The target was a DUF2007 domain-containing protein from Planococcaceae.

Target sequence: MLFSKHKCLIYTAFGNEKYYRVVNKLIEYGVSYETVSISRPSLNVNFARNNTTQYDIYVKEEDKHKAQQVIHV

Starting antibody Fv, with heavy (HC) and light (LC) chains each numbered sequentially: VH: QVQLVQSGAEVKKPGASVKVSCKASGYNFLDFNINWVRQAPGQGLEWIGWIDPKNGKTKYNEKFKGRVTMTRDTSISTAYMELSRLRSDDTAVYYCATLLFSGDIAEAYWGQGTLVTVSS VL: DIQMTQSPSSLSASVGDRVTITCKASQNIDDELAWFQQKPGKAPKALIYSASNLYSGVPSRFSGSGSGTDFTLTISSLQPEDFATYYCQQKDTSPKTFGQGTKLEIK

Backbone model:
Amino acid sequence: MLFSKHKCLIYTAFGNEKYYRVVNKLIEYGVSYETVSISRPSLNVNFARNNTTQYDIYVKEEDKHKAQQVIHV
Amino acid sequence: QVQLVQSGAEVKKPGASVKVSCKASGYNFLDFNINWVRQAPGQGLEWIGWIDPKNGKTKYNEKFKGRVTMTRDTSISTAYMELSRLRSDDTAVYYCATLLFSGDIAEAYWGQGTLVTVSS
Amino acid sequence: DIQMTQSPSSLSASVGDRVTITCKASQNIDDELAWFQQKPGKAPKALIYSASNLYSGVPSRFSGSGSGTDFTLTISSLQPEDFATYYCQQKDTSPKTFGQGTKLEIK
Repeated sequence: MLFSKHKCLIYTAFGNEKYYRVVNKLIEYGVSYETVSISRPSLNVNFARNNTTQYDIYVKEEDKHKAQQVIHV
Repeated sequence: QVQLVQSGAEVKKPGASVKVSCKASGYNFLDFNINWVRQAPGQGLEWIGWIDPKNGKTKYNEKFKGRVTMTRDTSISTAYMELSRLRSDDTAVYYCATLLFSGDIAEAYWGQGTLVTVSS
Repeated sequence: DIQMTQSPSSLSASVGDRVTITCKASQNIDDELAWFQQKPGKAPKALIYSASNLYSGVPSRFSGSGSGTDFTLTISSLQPEDFATYYCQQKDTSPKTFGQGTKLEIK
């Protein structure tokens, strides 16, 4: 991970649409980020269409305030 | 105690340029973008753009691209917006603003506004 | 550009009334909508970010709701200091466009 030593979690998104809206903001404002994704398949016949991926979005500690500004506006 | 203090009113002729300043105090200037917004007399609000004080990166409303330049001087915590080739319809109050997010606290601060009058 | 259309353009109300102002975006902006209040001769004051979150110090009688294209600002019990012009702004896509404003006047 690019930020393994001095990173902070700034947002947890559920699903692709919310995830891309958040990271597109970070990109627009020039804030570097790293993402950890967590996905768990369902056990029923709807498994493929029912997955909601969790995305944990991290930034460098020095960018925390900028990132918080960016994602909450 | 957070303040954004803008430069005084300006009267300009068409074709001239104006540079408005916005001095920040009471927070870490480098941490938060400065937005610029204007309002023509009797009209609504119009977003001009923002500047990132840390690195000088900007984003401009395409309506103003080629006529607007945003800069900053980090040594005096001051942002600047310069508008060139002024027209009478650029007459407006120009505002700087920032949004401070820290933990549970969300605060917005605006400068007092700078009236720019463009008249022949 | 994303167009933001506010309704009504103006309204009259009495102290104590419940007031609802709407804002419609020309395309889906998720929850990326802010509300502002402005009194004559003053800078705007931010009320709400991300459609429904109050800025610090904003009275709880203000609330916002909506997502996608349709948003509302509600003042639950109008106070004398609430007579002002209200603006929405989308922050999804540059340029960060404002609605045309809603003037709230005393009846």

Every structure and every judgment of binding here came from computation, and none from experiment.

The first design made the change LC E32Y, and predicted binding was improved. This residue, in CDR-L1, had formed a salt bridge with target K25. The tyrosine gave up that bridge and lay against target R21 and K25, while LC D92 gained a backbone hydrogen bond to K25. Arginine and lysine carry their charges on long hydrocarbon stems, and covering those stems with a flat ring was probably worth more than the charge pair. This design became the parent, the base for further changes.

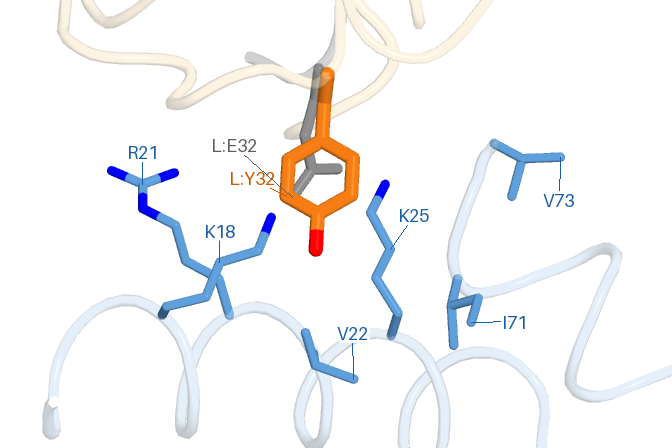
LC E32Y is shown with target R21, K25 and nearby residues, with the old side chain gray, the new one orange and the target blue. These views use one predicted model apiece and draw its polar contacts as dashes; the text goes by what most predictions agree on, which may be fewer bonds.

The next design combined HC F32H, HC W50L and HC F101Y, and was predicted to bind more weakly than the parent. In CDR-H1, HC F32 had rested on target H65 and Q69, whereas histidine only grazed Q69. In CDR-H2, the leucine still touched target Y29 but lacked the tryptophan's hydrogen bond to it. In CDR-H3, the tyrosine kept target Q68 and H72, let go of Q69 and made a backbone hydrogen bond to H65. Contacts also shifted around target E28, which lost LC S94 and LC K96 as partners and gained HC K59. No single change could be blamed, and all three were dropped.

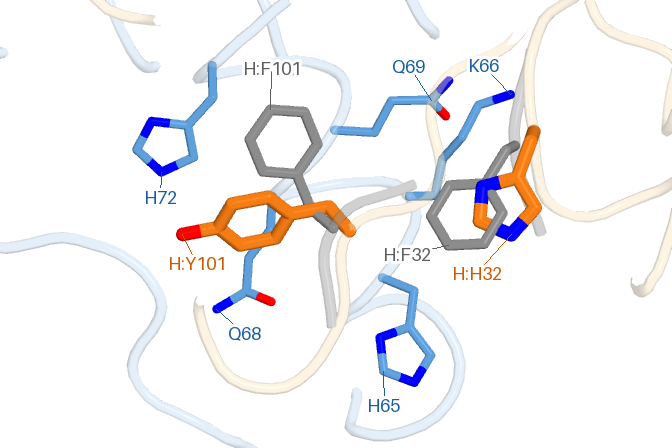
HC F101Y and HC F32H are shown with target H65, K66, Q68, Q69 and H72.

With LC D92F, in CDR-L3, predicted binding was unchanged. The aspartate's salt bridge to target R21 disappeared, but the hydrogen bond to target K25 survived because it used the backbone. Exposed salt bridges often contribute little, since water solvates the separated charges well, and that may have been the case here. The parent was kept.

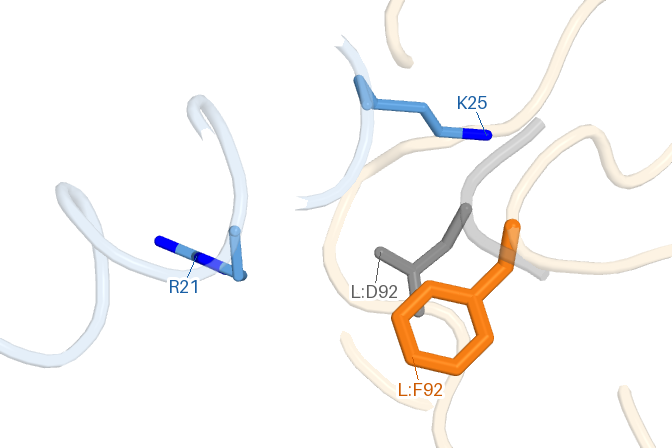
LC D92F is shown with target R21 and K25.

LC D30S likewise left predicted binding about where it was. This CDR-L1 aspartate had paired with target K18 and leaned on target R21, and the serine preserved only the R21 contact. Another charge pair on this basic patch thus seemed dispensable, although removing it brought no benefit and the change was not retained.

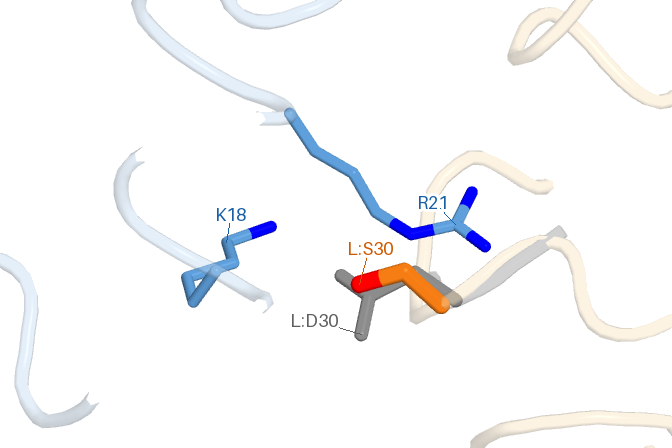
LC D30S is shown with target K18 and R21.

The design carrying HC F101W was level with the parent by the score. Tryptophan sat against target Q68, Q69 and H72, just as phenylalanine had. The site evidently had room for a larger ring, but the extra surface found no new partner, and the parent stayed as it was.

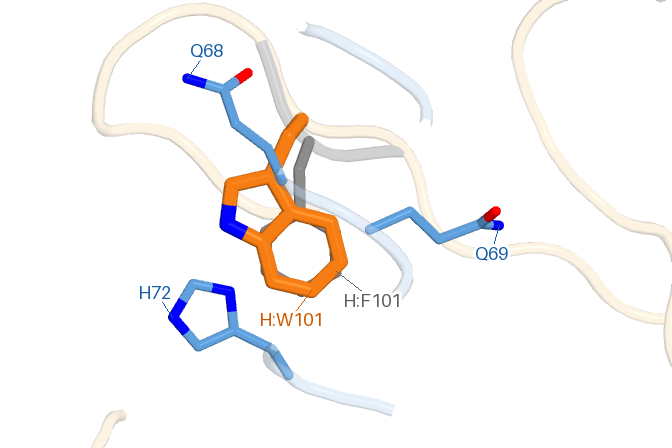
HC F101W is shown with target Q68, Q69 and H72.

HC F101Y, this time alone, was predicted to strengthen binding. The ring held on to target Q68 and H72 and traded Q69 for V73, the last residue of the target sequence. LC Y49 and LC Y55 also came into contact with V73. The new hydroxyl had no evident hydrogen bond to the target, so the gain may have come from a small shift that enclosed the hydrophobic valine better. This design became the parent, and it showed that a useful change had been hidden in the earlier combination.

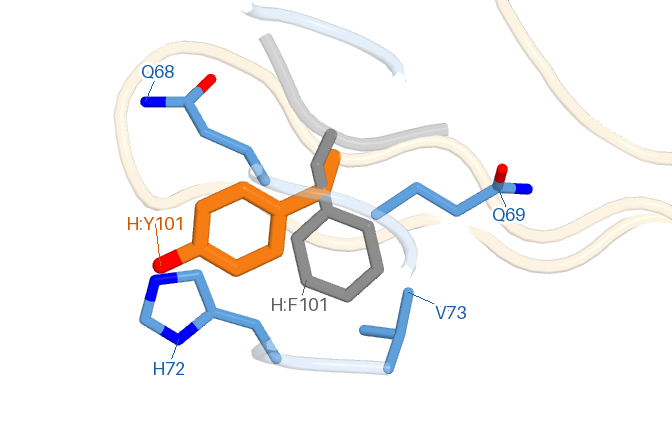
HC F101Y is shown with target Q68, Q69, H72 and V73.

LC Y32R was expected to reduce affinity. Like the tyrosine, the arginine lay along target R21 and K25, and it added a hydrogen bond to the R21 backbone. However, it also brought a positive charge close to that of R21. Elsewhere, HC Y101 lost target V73, LC N28 lost a backbone hydrogen bond to R21, and LC D31 lost its salt bridge to target K18. Repulsion on an already basic surface probably outweighed the new bond, and the tyrosine stayed.

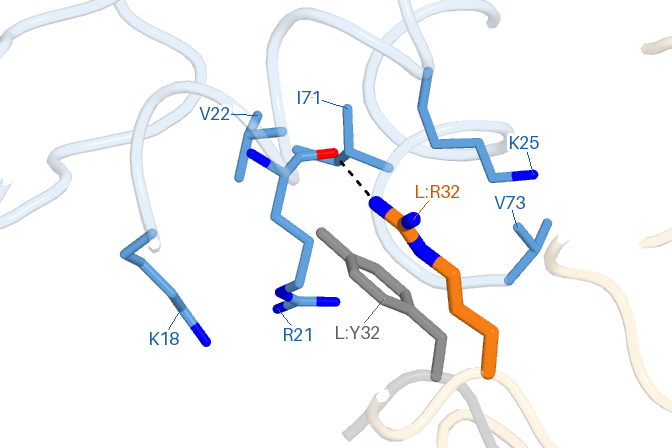
LC Y32R is shown with target K18, R21, K25 and nearby residues.

HC L99I, in CDR-H3, made no real difference to predicted binding. Both isomers touched target V73 and made a backbone hydrogen bond to target Q69, although LC Y55 lost its contact with V73 after the swap. Either branched hydrophobic side chain appeared to suit the valine, and the parent was not replaced.

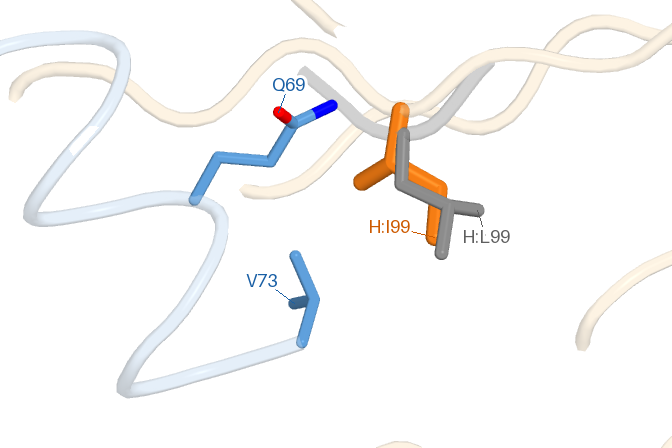
HC L99I is shown with target Q69 and V73.

A design joining HC D31Y, HC L99I and LC D92F was predicted to bind more tightly. In CDR-H1, HC D31 had both touched and hydrogen-bonded to target H65. The tyrosine lost that bond but remained against H65, and its backbone formed a hydrogen bond with the backbone of target K66. HC I99 kept the leucine's contacts, and LC F92 again kept the backbone bond to target K25 while giving up the salt bridge to R21. Around them, LC D30 formed a salt bridge with R21 and HC K54 formed one with target E62, while the bridges to target K18 and the LC N28 bond to R21 were lost.

Since the other two changes had been neutral separately, HC D31Y was a plausible contributor, perhaps because an aromatic ring suits a histidine neighbor. It was never tried alone, however, so the gain belonged to the combination. All three changes passed into the new parent.

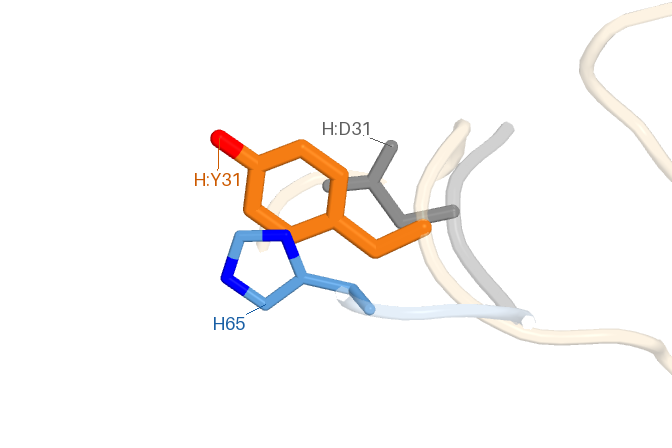
HC D31Y is shown with target H65.

HC Y101G was predicted to weaken binding sharply. The tyrosine had spanned target Q68, H72 and V73, whereas glycine merely brushed H65 and Q68. The backbone bond between HC Y31 and target K66 vanished too. Removing the side chain probably left a gap at the interface, and the flexibility of glycine may also have loosened CDR-H3. The change was discarded.

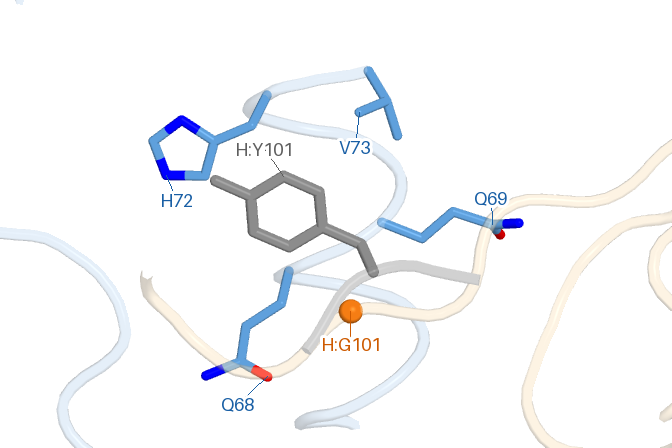
HC Y101G is shown with target Q68, Q69, H72 and V73.

Predicted binding was also reduced by HC Y101S, though less severely. Serine made a hydrogen bond to the backbone of target Q69 but replaced none of the ring's packing, and HC K54 lost its hydrogen bond to the backbone of target E62. A hydroxyl without the ring was apparently not enough, and the parent kept its tyrosine.

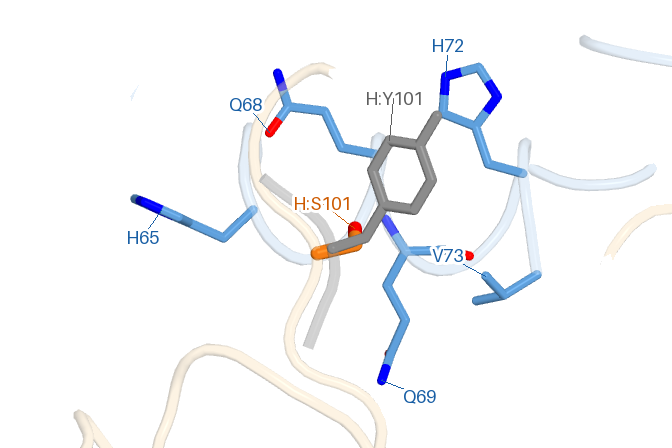
HC Y101S is shown with target H65, Q68, Q69, H72 and V73.

LC D30E left predicted binding unchanged. In this parent the aspartate lay against target R21 and formed a salt bridge with it, and the longer glutamate did the same. Together with the earlier serine, this suggested a tolerant position. The aspartate was retained.

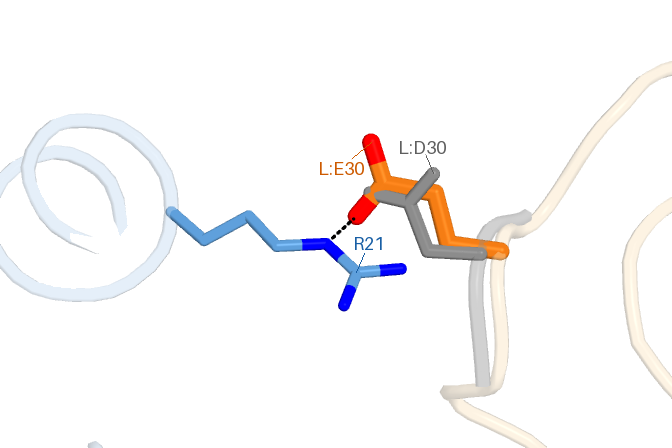
LC D30E is shown with target R21.

The combination of LC Y32T, LC S50G and LC K96R was inferior to the parent by the score. Threonine lost the tyrosine's packing on target K25, and glycine, in CDR-L2, lost the serine's hydrogen bond to the backbone of target H72. Neither kept any stable contact with the target. In CDR-L3, LC K96 had bridged to target E28 while sitting near the like charge of K25, and arginine exchanged both interactions for a hydrogen bond to target Y29. HC K54 again lost its bond to the target E62 backbone. The losses probably exceeded the gains, but the cost could not be divided among the changes, and none was kept.

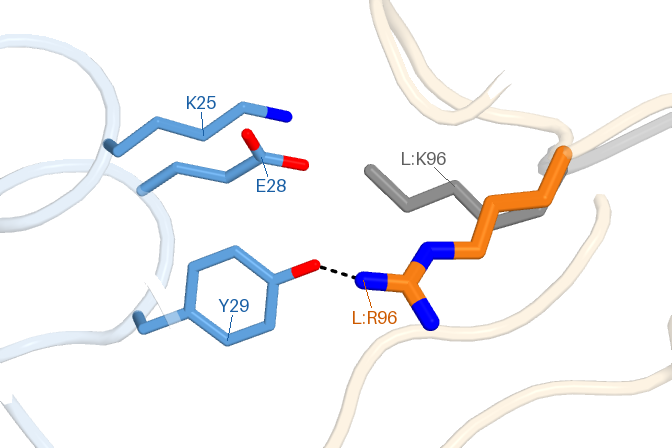
LC K96R is shown with target K25, E28 and Y29.

HC W50H was expected to reduce affinity greatly. The tryptophan had packed against target Y29, but with histidine the complex could not be modelled with confidence, so there were no reliable new contacts to compare. The smaller, more polar ring may have failed to cover Y29 or to support the surrounding loops. The leucine tried earlier had also been part of an inferior design, which fitted a need for the large indole without proving it. The tryptophan stayed.

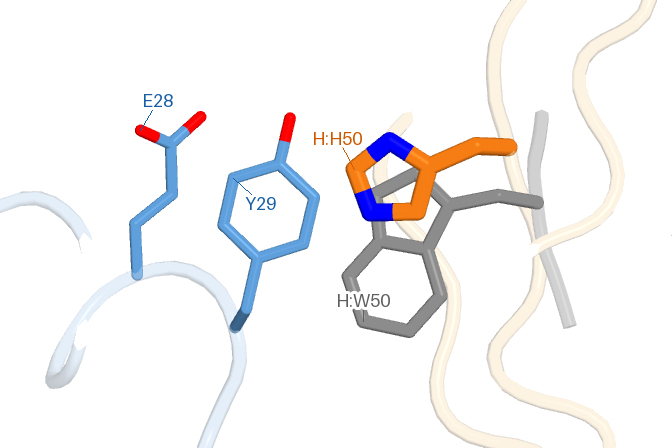
HC W50H is shown with target E28 and Y29.

Together, HC F32I, HC Y101F and LC Y32R were predicted to weaken binding substantially. HC I32 still touched target H65 and Q69, and HC F101 reached target Q68, Q69, H72 and V73. LC R32 stayed against target K25 and hydrogen-bonded to the backbone of target I71. Target Q69 lost its bond to the HC I99 backbone but gained one from HC T98, and HC K54 lost its bond to the target E62 backbone. These contacts did not explain so large a drop. Phenylalanine at HC 101 and arginine at LC 32 had each been inferior to tyrosine in single comparisons, so both may have contributed, while the isoleucine's effect remained unknown. The parent was kept.

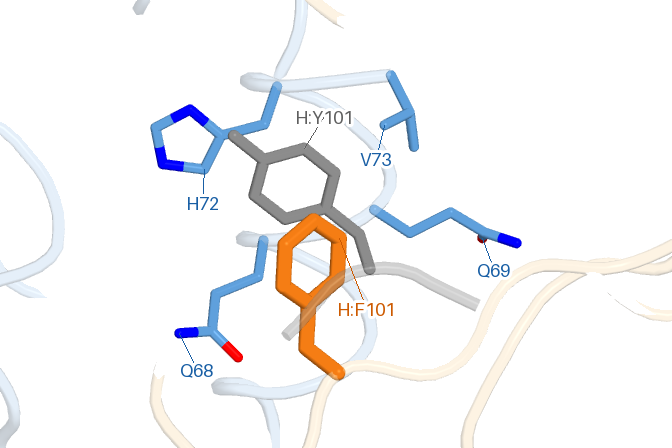
HC Y101F is shown with target Q68, Q69, H72 and V73.

The best design overall therefore carried HC D31Y, HC L99I, HC F101Y, LC E32Y and LC D92F. Its interface was modelled with confidence, and it was predicted to bind far more tightly than the starting antibody.

Final sequence: VH: QVQLVQSGAEVKKPGASVKVSCKASGYNFLYFNINWVRQAPGQGLEWIGWIDPKNGKTKYNEKFKGRVTMTRDTSISTAYMELSRLRSDDTAVYYCATILYSGDIAEAYWGQGTLVTVSS VL: DIQMTQSPSSLSASVGDRVTITCKASQNIDDYLAWFQQKPGKAPKALIYSASNLYSGVPSRFSGSGSGTDFTLTISSLQPEDFATYYCQQKFTSPKTFGQGTKLEIK

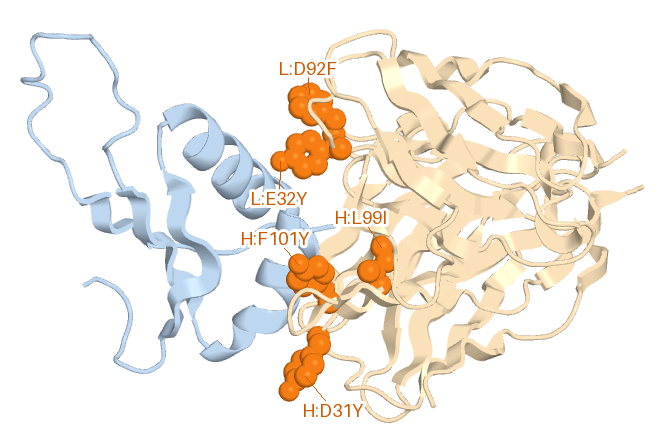
The whole final complex is shown with the target pale blue, the antibody pale orange and the side chains that differ from the start as orange spheres.

Taken together, the predictions favored aromatic side chains laid over the target's helical surface. HC 101 needed a ring against target Q68, H72 and V73, with tyrosine the best of those tried. HC 50 favored tryptophan against target Y29, and LC 32 favored tyrosine along target K25. HC Y31 and HC F32 covered target H65 in the best design, though neither was tested alone, and HC 99 accepted leucine or isoleucine beside target V73.

The best design also retained salt bridges from HC D52 to target K66, HC K54 to target E62 and D63, and LC K96 to target E28, whose individual worth was not isolated. Those from LC 30 and LC 92 to target K18 and R21 could each be given up at no clear predicted cost. What the predictions disfavored was shrinking the rings at HC 101 and HC 50, placing a positive charge at LC 32 beside target R21 and K25, and trading a well-packed ring for a hydrogen bond.